Student: Which surface of the target does this binder cover? The target is a DUF1488 domain-containing protein from Pseudomonadota, and the design is an 83-residue minibinder.

Target: MTNQTKTPLPPGADVGRRVVCAAVVLINGNGNDVMFTGARHFDGAMLRIIRLNPAIEQAFEDGISRNKQGFIDQRGVFMTRTEAWKVAQAAGQILRRCGGDDANGGTLYSENLY

Starting design: LRELRERVEAVASGKMSLDEAARQLRIAIDIFADAKGSAEFMRELLRMATAQVAFLNTTDEKKKRESIEEQVEIARKLLDMLD

Backbone model:
Amino acid sequence: MTNQTKTPLPPGADVGRRVVCAAVVLINGNGNDVMFTGARHFDGAMLRIIRLNPAIEQAFEDGISRNKQGFIDQRGVFMTRTEAWKVAQAAGQILRRCGGDDANGGTLYSENLY
Amino acid sequence: LRELRERVEAVASGKMSLDEAARQLRIAIDIFADAKGSAEFMRELLRMATAQVAFLNTTDEKKKRESIEEQVEIARKLLDMLD
């Protein structure tokens, strides 16, 4: 059966995890981690939000090793790039390869998705 | 690391369209974002990402070219930091 003739899922059916968009988590160190989302890491939307408060932008510049880059699923749950690779692969979301994506058994980049 | 440098130098060669150059640099930004770098590394990465946004927000070919040139300069610096 092709995806063009696929029967709609019944009400309440679990659609499985899928990758939704890029995310960067700023790790505060006080337990108040902040997540930023965008279509791609550090895209215009993400940068605009990071720059709303100069203290946030300064925190990125001062604490680079204390942030995480990854993705979120449809429930807003953060995934590392390696977790996201497995999710995207299982959901059929890997559209193209890019350099570095085979590291650690699969490392997702937004270029893989769109 | 070699593949990423090759990507940056291909952009620098001037043999691709401005739009293709921007796409290649966008890929580079995503890969650089995955690296564990210093505070200086992140500052330069944010500068590179800012230039990418500037590229997308202008229709002026001269400004587009300047953005590409700036990103290449920054990318080379980022590569040297990872070396």

Tutor: Binder helix 2 lies across a largely polar patch, including target H41, R81, Y109, S110 and E111. Helix 3 covers target F42, F60 and I64, a hydrophobic patch with charged neighbours. All structures and binding outcomes here are predictions, with no measurements behind them.

Student: Would I regret ordering I27M with L45K?

Tutor: Probably; predicted binding gets worse, so the start remains the working design. Binder I27 rests against target E111, and L45 grazes target F42. The mutant has no reliable placement. Lysine may be unwelcome beside that ring, but either mutation could be responsible.

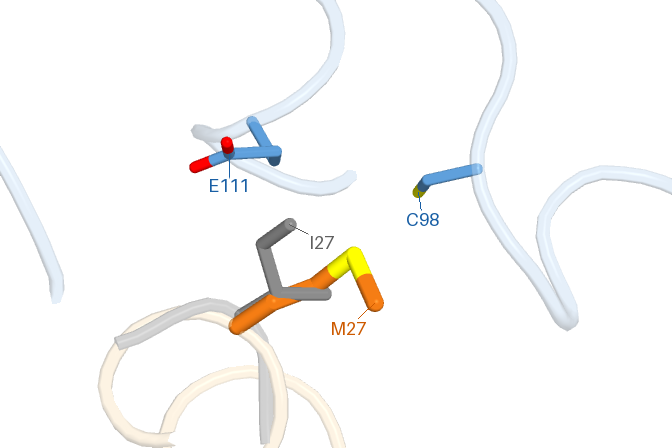
I27M near target C98 and E111, with the old side chain gray, the new one orange and target residues blue. Each close-up shows one of several predicted models, with close polar atoms joined by dashes; a bond that most other predictions lack is treated as absent in the text.

Student: Would D30E tighten or loosen the grip?

Tutor: Tighten it, by prediction. Like aspartate, glutamate hydrogen-bonds to target H41 and S110 and forms a salt bridge with target R81. It also packs against H41, so its extra methylene may improve the fit. D30E enters the working design.

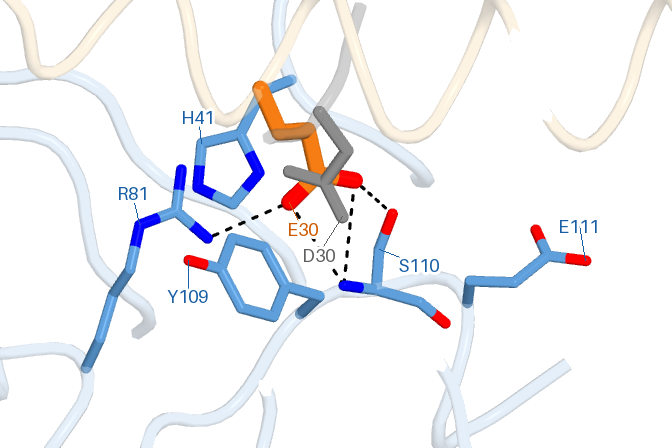
D30E among target H41, R81, Y109 and S110.

Student: After R26M and L46R, does it bind more or less avidly?

Tutor: Far less avidly, the prediction says, so both are dropped. Binder R26 pairs with target E111, and L46 lies against target F42. The mutations remove a charge and a hydrophobic side chain, but with no convincing complex, their effects are unresolved.

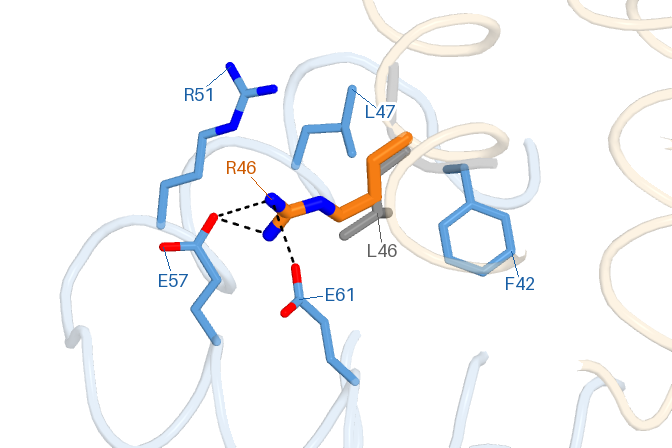
L46R near target F42, R51 and E57.

Student: Which way does binding move with I29V, D34E, M42Q and V53I?

Tutor: Sharply downward in the prediction, with no dependable pose. The original residues touch target F42, R81, F60 and G44, respectively. Polar glutamine may suit the hydrophobic patch poorly, though nothing isolates it.

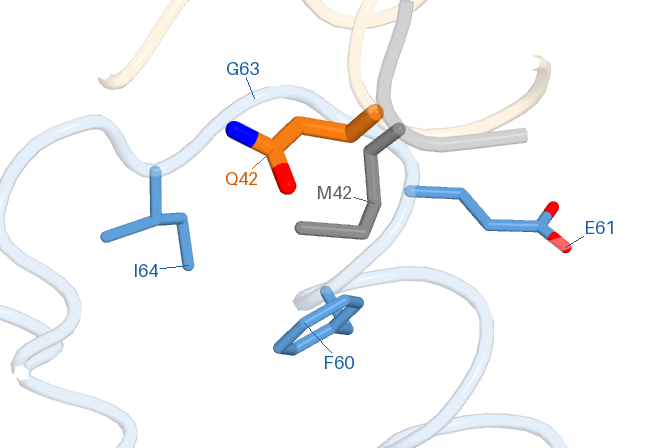
M42Q near target F60, E61 and I64.

Student: What is your verdict on D34T with L46H?

Tutor: Very unfavourable; computed binding falls steeply. The mutations remove the carboxylate paired with target R81 and the leucine against target F42. Where the replacements would sit is uncertain.

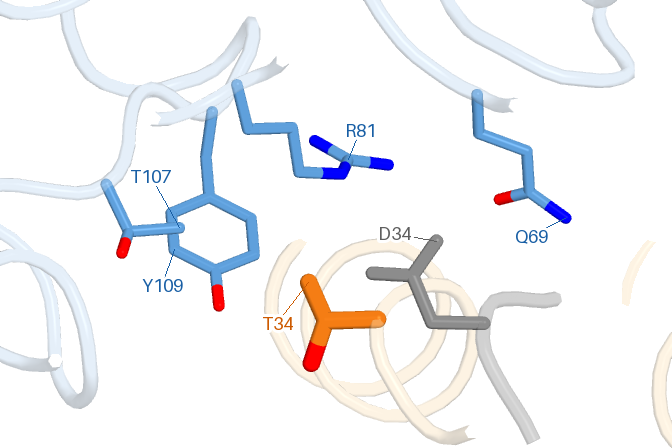
D34T near target Q69, R81 and Y109.

Student: Does V53D favour or disfavour binding?

Tutor: Neither; predicted binding is about the same. Aspartate rests against target G44 just as valine does, without finding a charged partner. The working design keeps valine.

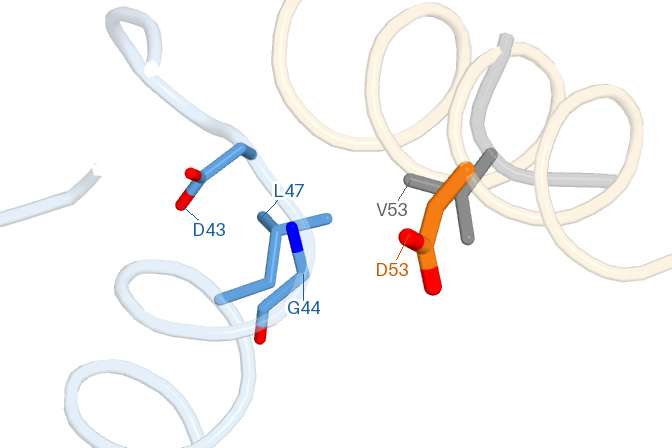
V53D beside target D43, G44 and L47.

Student: Would I be sorry to order R26P, I27M, D34G and A39S?

Tutor: Probably; expected binding is much worse, with no trustworthy docking. Binder R26 and I27 normally meet target E111, D34 meets target R81, and A39 meets target E61. Proline and glycine both tend to destabilize helices, so helix 2 may suffer.

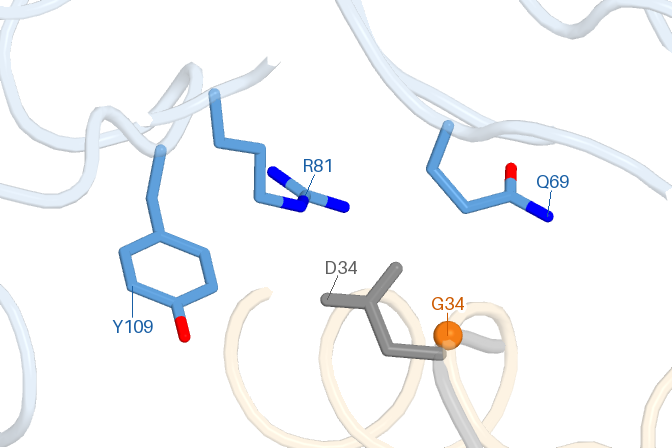
D34G near target Q69, R81 and Y109, with the mutant laid onto the working design's pose.

Student: Does R26W strengthen or weaken the hold?

Tutor: It weakens the modelled hold, so arginine stays. Tryptophan lies against target R40 and D43 and avoids the like charges of R26 and R40, but gives up the salt bridge to target E111. The new packing apparently fails to compensate.

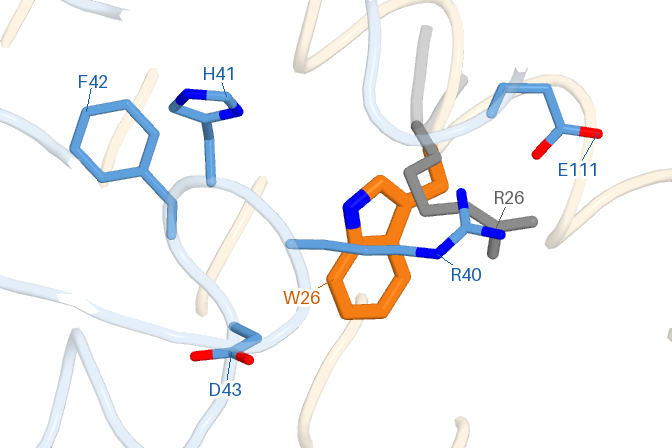
R26W near target R40, D43 and E111.

Student: Is binding more or less avid with R7T, I31F, A35V and A49I?

Tutor: Less avid, as computed, and none is kept. Binder I49 adds target F42 to its contact with target L47. However, positions 7, 31 and 35 lose their hydrogen bond to target G99, packing against target Y109 and faint touch on target I64, respectively. Those losses may outweigh the gain.

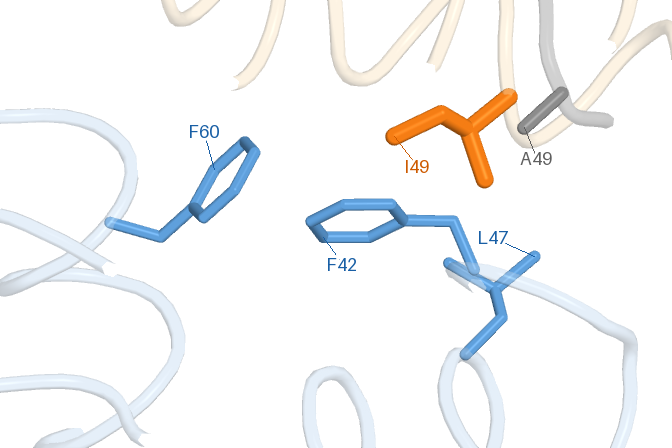
A49I near target F42, L47 and F60.

Student: In which direction do K36I, M42W, L45F and L46K take binding?

Tutor: Upward, by prediction, and all four join the working design. Binder I36 trades a hydrogen bond to the target S65 backbone for contact with target F60. Binder W42 spreads over target F42, I50, F60 and E61 and hydrogen-bonds to target E57. F45 reaches target F42, while K46 leaves that ring for a salt bridge with E57. Fuller hydrophobic cover with a charge pair alongside plausibly helps, but the credit belongs to the group.

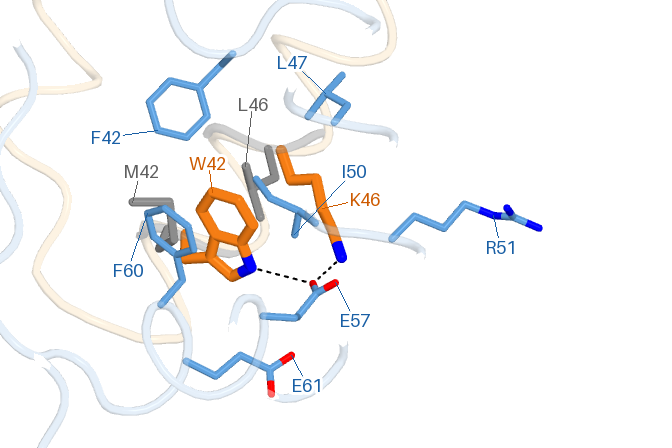
M42W and L46K near target F42, I50, E57 and F60.

Student: How do you judge A33S with G37K?

Tutor: Unfavourably; predicted binding goes down, so neither stays. Serine keeps alanine's contacts with target F42 and Q69 and adds hydrogen bonds to target Q69 and R81. Position 37 only skims the target either way. These contacts don't explain the decline.

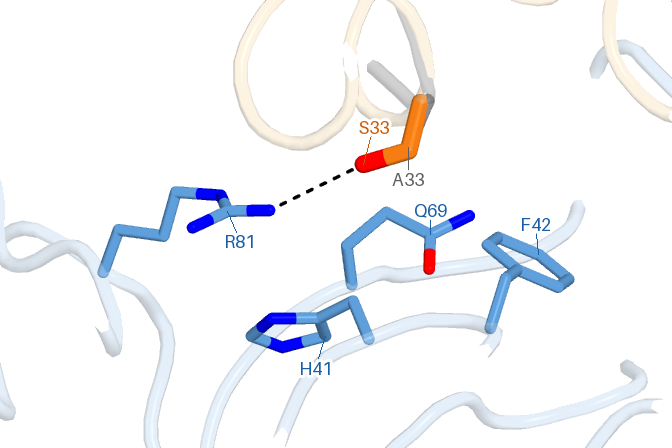
A33S near target F42, Q69 and R81.

Student: Do D34A and V53D together favour binding?

Tutor: They do in the prediction, and both are carried forward. Binder D34 by now only brushes target Q69 and R81, whereas alanine sits against target R81 and Y109. D53 forms a salt bridge with target R48. Since V53D alone is neutral in the earlier design, any benefit from it probably depends on its surroundings.

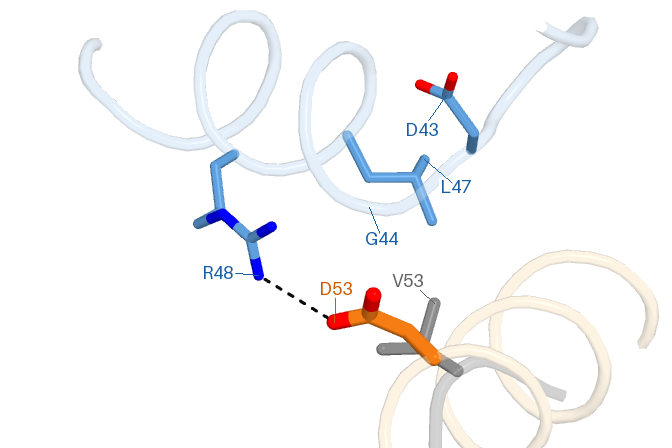
V53D near target G44, L47 and R48.

Student: Is T58S with S67L an order I'd regret?

Tutor: No, computed binding improves, and the working design takes both. Neither position, in a loop and helix 4 respectively, holds a lasting target contact before or after. Binder R43 gains packing against target E61, but the cause of the improvement is unclear.

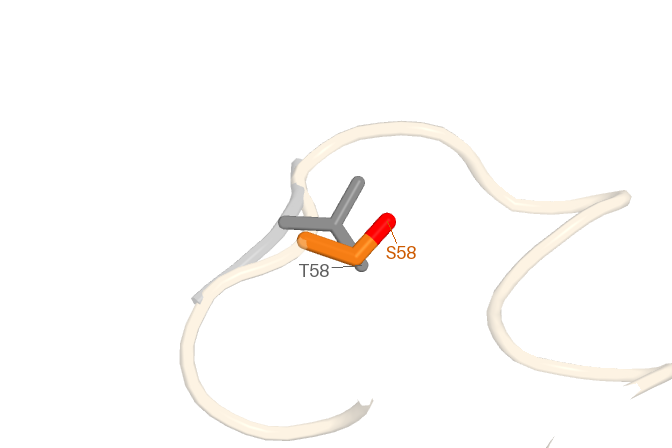
T58S, with no target residue close enough to draw.

Student: What do E30D and W42K do to the grip?

Tutor: They loosen it greatly, as modelled, and the binder shifts. D30 keeps the salt bridge to target R81 but loses the hydrogen bonds to target H41 and S110, and sits near negatively charged target E111. K42 holds target E61 but abandons target F42, F60 and I64. Both patches seem to suffer, and the mutant is discarded.

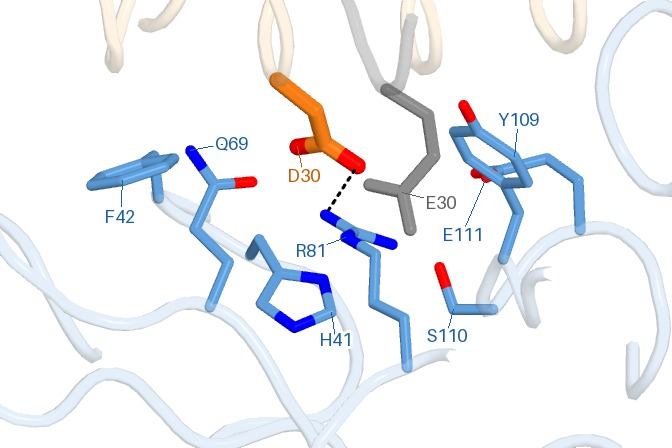
E30D among target H41, Q69, R81, S110 and E111.

Student: With I27Q and I31Y, does it bind more or less avidly?

Tutor: Less avidly, the prediction suggests, so both isoleucines remain. Q27 adds a hydrogen bond to target E111, and position 31 still only grazes target G99 and Y109. Meanwhile binder E30 pairs with target R40 and loses its bonds to target H41 and R81, which may be the real cost.

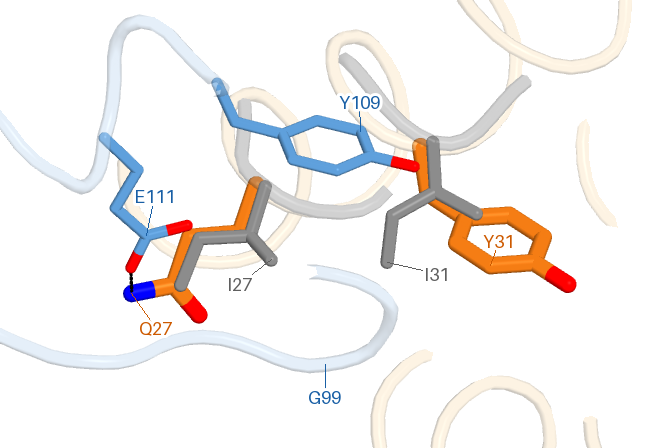
I27Q and I31Y near target G99, Y109 and E111.

Student: Where does binding go with E30W, A39H, K46Q and D53L?

Tutor: Far downward, by prediction, with no credible pose. Binder A39 touches target E61, while E30, K46 and D53 pair with target R81, E57 and R48. Removing those charges together is a likely cause.

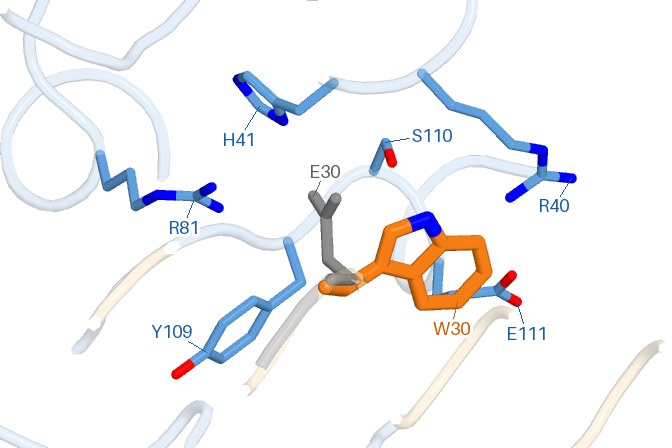
E30W near target H41, R81 and S110, with the mutant laid onto the working design's pose.

Student: What verdict do R26L, W42R, T50Y and D53E get?

Tutor: Strongly unfavourable; expected binding plunges, and the placement is uncertain. In the working design, R26 and T50 hydrogen-bond to target H41 and R51, D53 pairs with target R48, and W42 covers the hydrophobic patch. Arginine probably suits that patch badly, though any of the four could contribute.

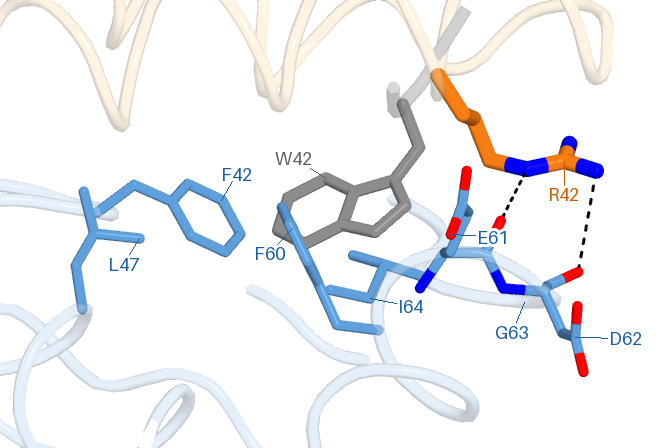
W42R near target F42, F60, E61 and I64.

Student: Which design is best overall?

Tutor: The one carrying D30E, D34A, K36I, M42W, L45F, L46K, V53D, T58S and S67L, which is predicted to bind far better than the start.

Final design: LRELRERVEAVASGKMSLDEAARQLRIAIEIFAAAIGSAEFWREFKRMATAQDAFLNSTDEKKKRELIEEQVEIARKLLDMLD

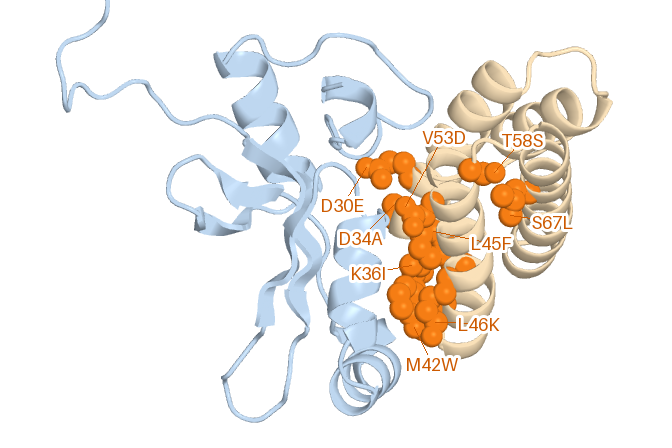
The final complex, with the target pale blue, the binder pale orange and side chains that differ from the start as orange spheres.

Student: So what does this target want from a binder?

Tutor: On helix 2, the predictions favour glutamate at 30, reaching target H41, R81 and S110, and arginine over tryptophan at 26. Single mutations support both choices.

The other preferences come from combinations. They point to hydrophobic I36 and aromatic W42 and F45 around target F42, and a small alanine at 34 against target Y109. Alongside, binder R43, K46 and D53 complement the charges of target E61, E57 and R48, while binder T50 hydrogen-bonds to target R51.

With the same caution, the predictions argue against glutamine, lysine or arginine at binder position 42, helix breakers in helix 2, and mutations that draw E30 from its partners. An added hydrogen bond does not guarantee better predicted binding.